The site on the ribosome assembly RNA-binding protein YhbY from Myxococcia posed a mixed chemical problem for an antibody Fv. It ran from a loop into a helix, with acidic side chains scattered among exposed backbone groups and small nonpolar patches. All structures and binding effects here are computational estimates that experiments would have to confirm.

Target: MAPPPRPAPPLSGNQSRHLRALAHSTKPVVQVGKNGWSAGLRAEIDAALLAHELIKVRITGEAPLDSGALAVHIAAENGAAVVQTVGHTLTVYRRHPNKPKIELPKRRQGARP

Starting Fv: VH: QVQLQESGPGLVAPSQSLSITCTVSGFSLTSYYVNWVRQPPGKGLEWLGMISRGGSTYYNSALKSRLSISKDNSKSQVFLKMNSLHTDDTARYYCARRKNGRFDYWGQGTTVTVSS VL: DIVLTQSPASLSASVGETVTITCRASGNIYGLLAWYQQKQGKSPQLLVYYADRLEDGVPSRFSGSGSGTQYSLKINSLQPDDFGSYYCQHVWPKVTFGGGTKLEIK

Structure prediction before any mutation:
């Protein structure tokens, strides 16, 4: 098994708000079904993160895991930051290592989150 | 108010089948997973299986060949069936609602004794 | 499947003491661990989930901690109502309970 990716840096409050705004009109590009977390799903999420950096993952009613379990796997095994959970949809972000598309706002010094 | 209540046969002979009904109120079976857990007298908790929001079932590997879980969303009922009973299946049987990372509501449980 | 090993199996303590119960997982469970209290003749009651999040209505003298394979439940300033059995629980991919810890009054 390949070594785990580096943990994503924590998102500041203004960075999370920026990503939530960008994600508002996007549709889920990955679904989680009966098989739950698998090597295939991990690879699919990795490919989607490379293509889009910011994605939504939908958890179907048949899935054996909830959003909390999905979030910890994506963070640990894809190195992605969790932006939000709305219902059964999880929004995650990972900056492309070479060709980033999304520019995050800088963290504010001394500002409240 | 969220409630779960188990109803079962009490006493059952070995080799027969056990059927237990979990009746829920205060939430929809299309919104939450329901789990089954048992506890033999004086012993710990053992997970039996669950049924998802969409009706998929997942079972304890050691017991899978004898277990069946189903539900009727319109009646707010979840059913546990266990075949080929042994005396060591004697236990208190619980149903519990699953919420993100936890079982937040449990029924009071029903005792099933398997005895000749 | 993940196996949870709880220790100690039993523990005697006095009111006012602080106790710690541990739960070791056979593999990384990513903090997906809950703690339950069960009093004699009653159903389990949730205390902690996601390793360190206290369920609403649970006294703040209860706290959970841990990561990876090692987790703990700490009870500060034991009260008479705290005596009973405690179980850790892993909730995914399948559900597993620890063997339990009986906490008895000294």
């Amino acid at each position: 098994m390949a070594p785990p990716p580096r943990p994503a840096p924590p998102l500041s409050g203004n960075q999370s708000r920026h990503l939530r705004a960008l994600a508002h009109s996007t549709k889920p590009v990955v679904q989680v079904g009966k098989n739950g977390w698998s090597a295939g799903l991990r690879a699919e999420i990795d490919a989607a993160l490379l293509a889009h950096e910011l994605i939504k993952v939908r958890i179907t009613g048949e899935a054996p895991l909830d959003s909390g379990a999905l979030a910890v796997h994506i963070a640990a095994e894809n190195g992605a930051a969790v932006v939000q959970t709305v219902g059964h949809t999880l929004t995650v972000y990972r900056r492309h290592p070479n060709k980033p598309k999304i520019e995050l706002p800088k963290r504010r010094q001394g500002a409240r989150p | 108010q969220v409630q779960l209540q188990e109803s079962g046969p009490g006493l059952v002979a070995p080799s027969q089948s056990l059927s237990i009904t979990c009746t829920v109120s205060g939430f929809s079976l299309t919104s939450y997973y329901v789990n089954w857990v048992r506890q033999p007298p004086g012993k710990g908790l053992e997970w039996l299986g669950m049924i998802s929001r969409g009706g998929s079932t997942y079972y304890n590997s050691a017991l899978k060949s004898r277990l069946s879980i189903s539900k009727d969303n319109s009646k707010s009922q979840v059913f546990l069936k266990m075949n080929s009973l042994h005396t060591d299946d004697t236990a208190r049987y619980y149903c519990a609602r699953r919420k993100n990372g936890r079982f937040d509501y449990w029924g009071q449980g029903t005792t099933v004794t398997v005895s000749s | 499947d993940i196996v949870l090993t709880q220790s100690p199996a039993s523990l005697s303590a006095s009111v006012g003491e602080t106790v710690t119960i541990t739960c070791r997982a056979s593999g990384n469970i990513y903090g997906l661990l809950a703690w339950y209290q069960q009093k004699q003749g009653k159903s389990p009651q949730l205390l902690v989930y996601y390793a360190d999040r206290l369920e609403d209505g649970v006294p703040s003298r209860f706290s959970g901690s841990g990561s990876g394979t090692q987790y703990s439940l700490k009870i500060n300033s034991l009260q008479p109502d705290d005596f009973g059995s405690y179980y850790c629980q892993h909730v995914w991919p399948k559900v597993t309970f620890g063997g339990g810890t009986k906490l008895e009054i000294k």

Numbering is sequential along each chain. The parent sequence means the best design at the time.

## Variant 1

Heavy-chain G54→T and G55→D, both in CDR-H2, made the modelled interaction much weaker. G54 had formed a backbone hydrogen bond with target G61, while G55 lay at the edge of target E62. The variant could not be placed reliably, so any explanation is tentative: the turn may have resisted a branched residue, or E62 may have repelled the aspartate.

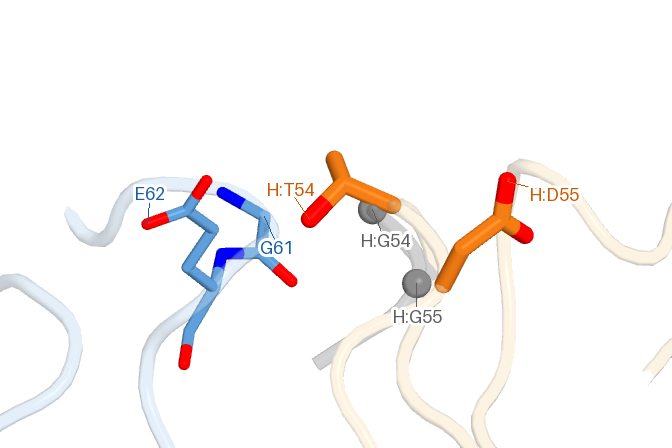
Heavy-chain G54→T and G55→D near target G61 and E62, with old side chains gray, new ones orange and target residues blue. In every panel, a dashed line is a polar contact in that particular model; only those that persist from model to model count as bonds in the text.

## Variant 2

With heavy-chain N100→G (CDR-H3) and light-chain Y30→F (CDR-L1), the modelled interaction weakened sharply. Glycine lost the hydrogen bond to target S67, and although its backbone bonded to target D66, heavy-chain R98 and G101 both released that aspartate. Phenylalanine, lacking a hydroxyl, lost the bond to target E77 and also left V72 and A76. Either substitution could have been responsible.

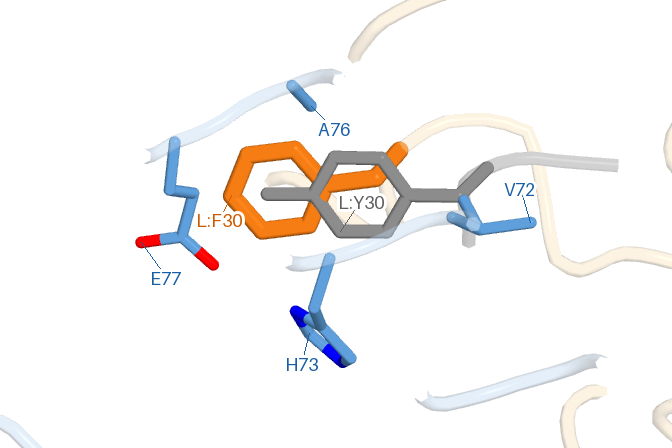
Light-chain Y30→F beside target V72, H73, A76 and E77.

## Variant 3

Heavy-chain S52→T (CDR-H2) together with light-chain W92→Y (CDR-L3) strengthened the modelled interaction. Threonine preserved the hydrogen bond to the target G61 backbone. Tyrosine covered the same target patch as tryptophan (W37, P64, L65, A69 and H73) and added a bond to the W37 backbone. That bond plausibly helped, though neither substitution was tested alone. Both entered the parent sequence.

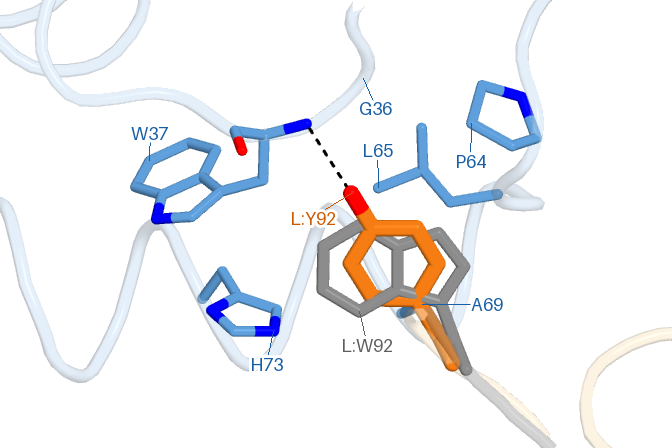
Light-chain W92→Y among target W37, P64, L65, A69 and H73.

## Variant 4

The modelled interaction became far weaker with heavy-chain G54→I and light-chain Y92→R. Isoleucine leaned against target G61 and E62 but lost the backbone hydrogen bond. Arginine held only target H73, abandoning the largely nonpolar patch that had suited an aromatic ring. The salt bridge from heavy-chain R98 to target D66 also disappeared.

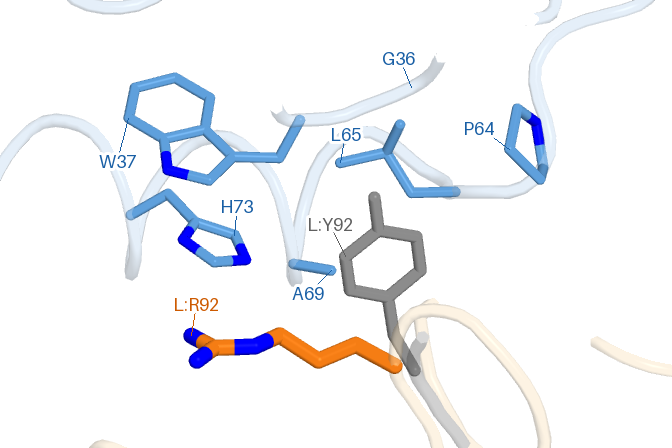
Light-chain Y92→R with target W37, P64, L65 and H73.

## Variant 5

Pairing heavy-chain Y33→F (CDR-H1) with light-chain L32→F (CDR-L1) gave a weaker modelled interaction. F33 rested on target P64 and L65 but could not reproduce tyrosine's hydrogen bond to the A63 backbone. F32 met target A69 and V72 just as leucine had, so its extra bulk gained no new partner.

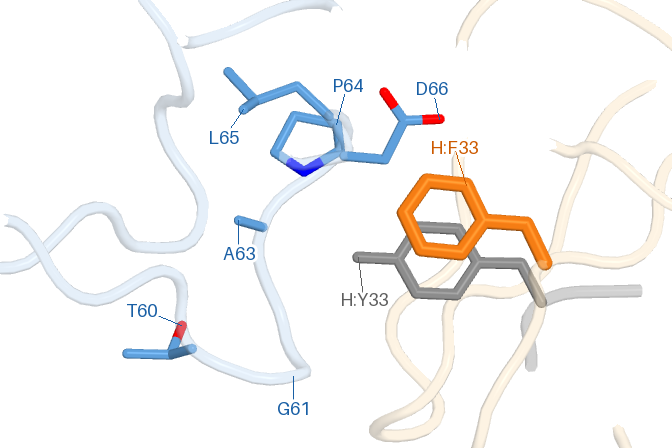
Heavy-chain Y33→F near target A63, P64 and L65.

## Variant 6

Heavy-chain G54→S and light-chain Y50→I (CDR-L2) produced a stronger modelled interaction. Serine kept glycine's backbone bond to target G61 and added hydrogen bonds to the G61 and E62 backbone. Being small and unbranched, it may have fitted where threonine and isoleucine did not. I50 only grazed target G68 and V72, whereas tyrosine had lain against G68. Both substitutions were carried into the parent sequence.

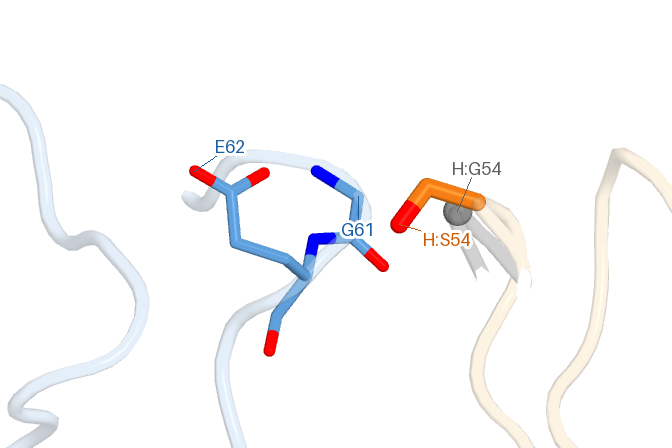
Heavy-chain G54→S beside target G61 and E62.

## Variant 7

Combining heavy-chain Y33→L with light-chain I50→Y weakened the modelled interaction. Leucine traded the hydrogen bond to target A63 for nonpolar contact with P64. The restored tyrosine again met target G68, while heavy-chain N100 lost its bond to that residue's backbone.

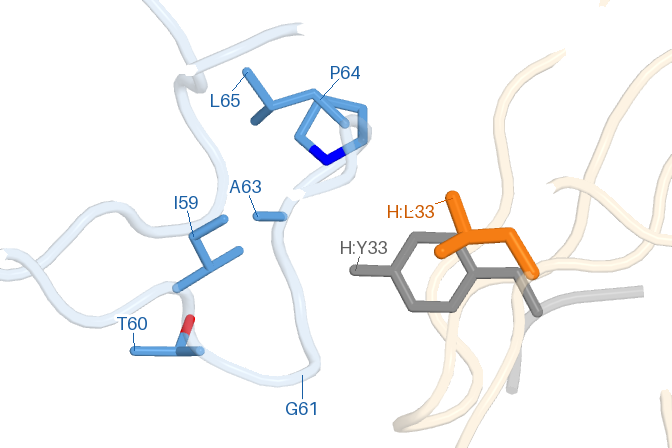
Heavy-chain Y33→L near target A63, P64 and L65.

## Variant 8

The modelled interaction was weaker with heavy-chain N100→D and light-chain I50→Y. N100 had hydrogen-bonded to target D66, S67 and G68. Aspartate lost these bonds and placed a negative charge near D66. Y50 gained a bond to the target G68 backbone, but the pair still fell short.

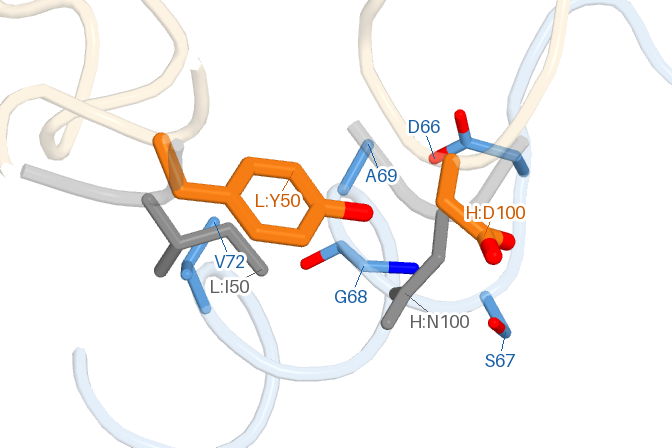
Heavy-chain N100→D and light-chain I50→Y around target D66, S67 and G68.

## Variant 9

Heavy-chain Y33→L plus N100→D left the modelled interaction essentially unchanged. L33 again exchanged target A63 for P64, while D100 retained bonds to target D66 and S67 despite the neighbouring like charge. The parent sequence stayed as it was. Each substitution had fared worse alongside light-chain I50→Y, which suggested that tyrosine was the liability in variants 7 and 8, although its contacts did not show why.

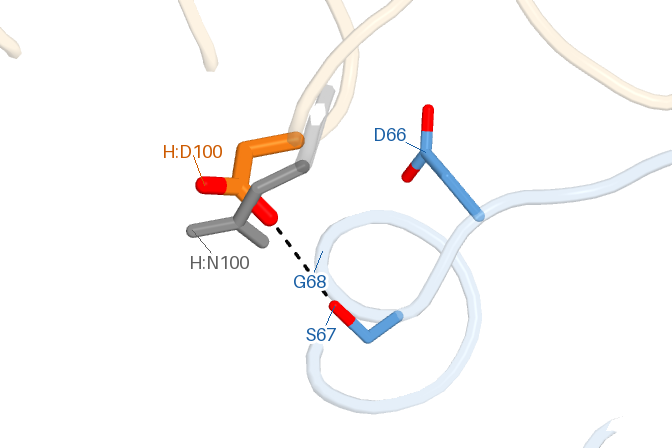
Heavy-chain N100→D beside target D66, S67 and G68.

## Variant 10

A much weaker modelled interaction followed heavy-chain Y58→Q (CDR-H2) and R102→M (CDR-H3). Y58 had covered target P64 and bonded to the E62 backbone, whereas glutamine merely brushed P64. R102 had been only marginally in touch with target D66, and methionine found no lasting partner. Losing the ring against proline probably mattered, though removing positive charge near D66 may also have contributed.

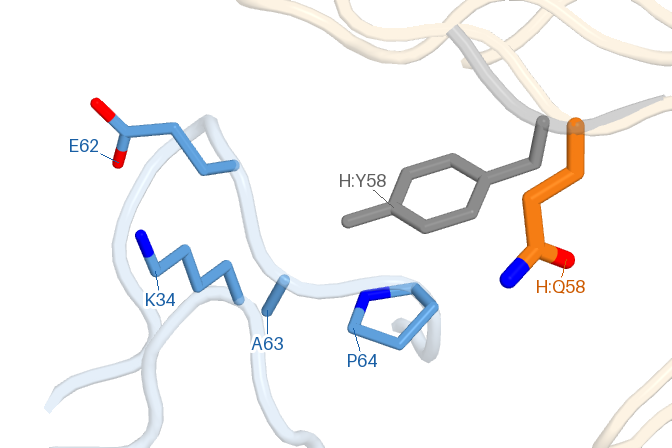
Heavy-chain Y58→Q near target K34, E62, A63 and P64.

## Variant 11

Heavy-chain K99→D and N100→D, adjacent in CDR-H3, made little difference to the modelled interaction and were not kept. Position 99 stayed on the fringe of target D66 with either charge. D100 held the bonds to target D66 and G68 but dropped the one to S67. These two positions appeared to tolerate acidic residues.

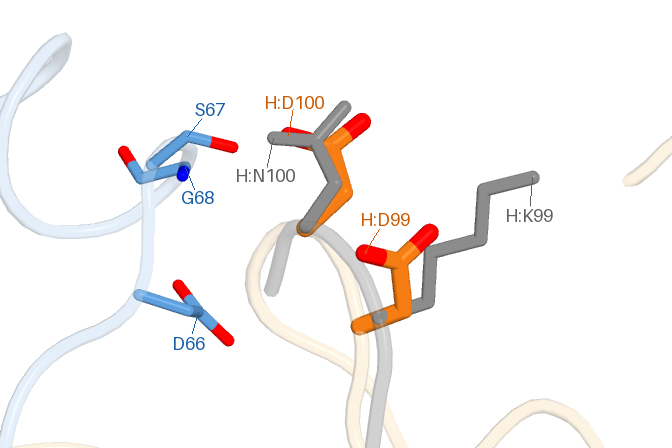
Heavy-chain K99→D and N100→D beside target D66, S67 and G68.

## Variant 12

Introducing heavy-chain S56→P (CDR-H2) and G101→Q (CDR-H3) greatly weakened the modelled interaction. Proline lay against target E62 as serine had. Glutamine touched target G68 but lost glycine's backbone bond to D66, and heavy-chain N100 lost its bond to G68. Either substitution may have distorted its loop, since proline restricts the backbone and glycine allows unusual turns.

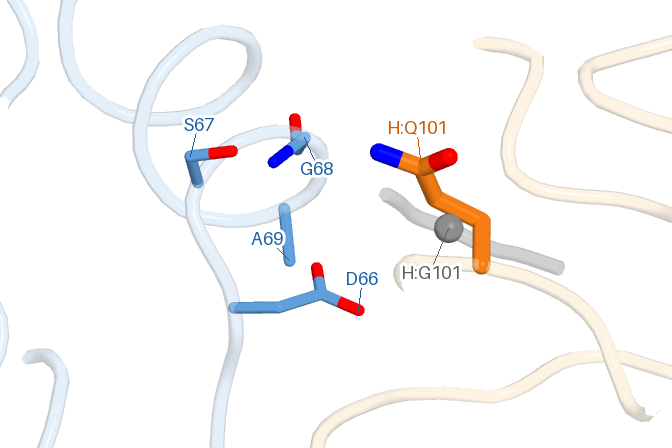
Heavy-chain G101→Q near target D66, S67, G68 and A69.

## Variant 13

With heavy-chain R53→S (CDR-H2) and light-chain Y30→D, the modelled interaction was far weaker. Despite lying near the positive target R58, the arginine had hydrogen-bonded to target I59, G61 and H88. Serine scarcely reached G61. D30 gave up tyrosine's contacts along the target helix and set a negative charge beside E77, so both ends of the interface suffered.

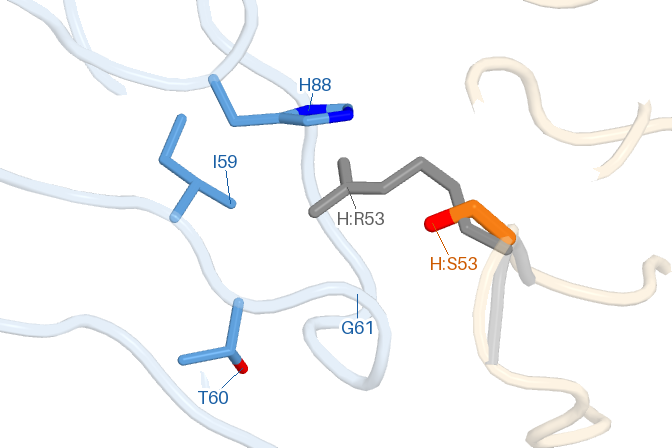
Heavy-chain R53→S with target I59, T60, G61 and H88.

## Variant 14

Light-chain Y30→G and Y92→L weakened the modelled interaction considerably. Glycine left target H73, A76 and E77 uncovered and hardly met V72. Leucine reached target L65 and H73 but lost W37, P64 and A69, including the hydrogen bond to the W37 backbone. The smaller residues apparently could not replace the rings' broad coverage.

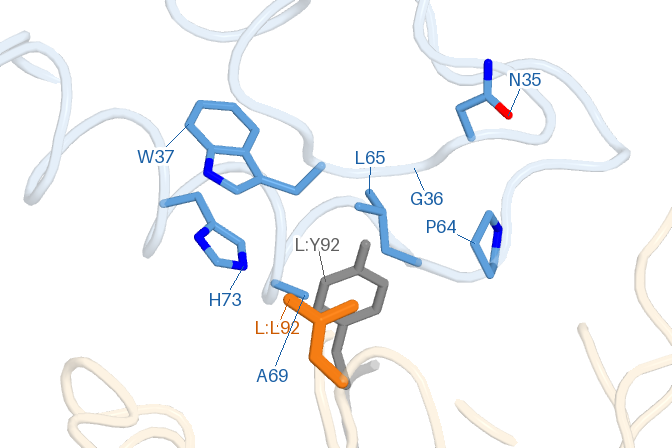
Light-chain Y92→L among target W37, P64, L65, A69 and H73.

## Variant 15

The modelled interaction got weaker with heavy-chain Y33→N and light-chain I50→Y. Asparagine was polar but seemingly too short to keep tyrosine's bond to target A63. Y50 returned to target G68, while heavy-chain R53 and N100 lost backbone bonds to target G61 and D66, respectively. The result fitted the earlier suspicion of Y50 without isolating it.

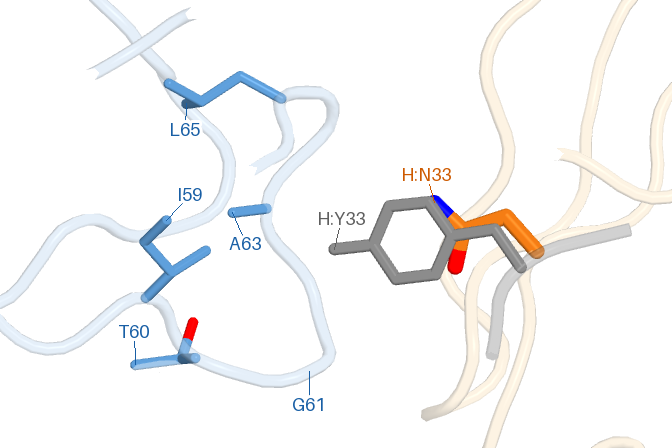
Heavy-chain Y33→N near target G61, A63 and L65.

## What the predictions favored

The best design was variant 6, carrying heavy-chain S52→T and G54→S and light-chain Y50→I and W92→Y. Its modelled interaction was stronger than that of the starting Fv, and its interface was confidently predicted.

Final Fv: VH: QVQLQESGPGLVAPSQSLSITCTVSGFSLTSYYVNWVRQPPGKGLEWLGMITRSGSTYYNSALKSRLSISKDNSKSQVFLKMNSLHTDDTARYYCARRKNGRFDYWGQGTTVTVSS VL: DIVLTQSPASLSASVGETVTITCRASGNIYGLLAWYQQKQGKSPQLLVYIADRLEDGVPSRFSGSGSGTQYSLKINSLQPDDFGSYYCQHVYPKVTFGGGTKLEIK

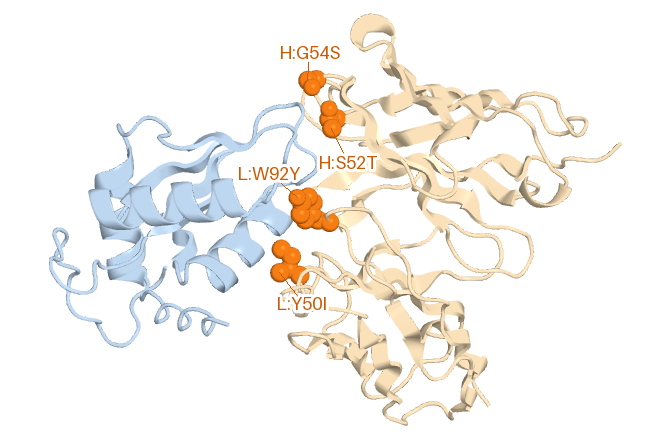
The final complex, with the target pale blue, the binder pale orange and side chains differing from the start as orange spheres.

The predictions favored hydrogen bonds to the target backbone from I59 to E62, supplied by a long heavy-chain R53 flanked by small, hydroxyl-bearing T52 and S54. Target D66 was held by the positive heavy-chain R98 and the backbone of N100 and G101. Tyrosines combined surface coverage with hydrogen bonding: heavy-chain Y58 at target E62 and P64, light-chain Y92 at target W37 and its nonpolar neighbours, and light-chain Y30 along the target helix to E77.

Heavy-chain Y33 and N100 were replaceable in some combinations, without predicted gain, and isoleucine appeared preferable to tyrosine at light-chain 50. Because substitutions came in pairs, the cautions remain inferences. The predictions argued against branched residues at heavy-chain 54, replacing heavy-chain G101 or shortening R53, acidic residues facing target E62 or E77, and removing the rings at heavy-chain 58 or light-chain 30 and 92.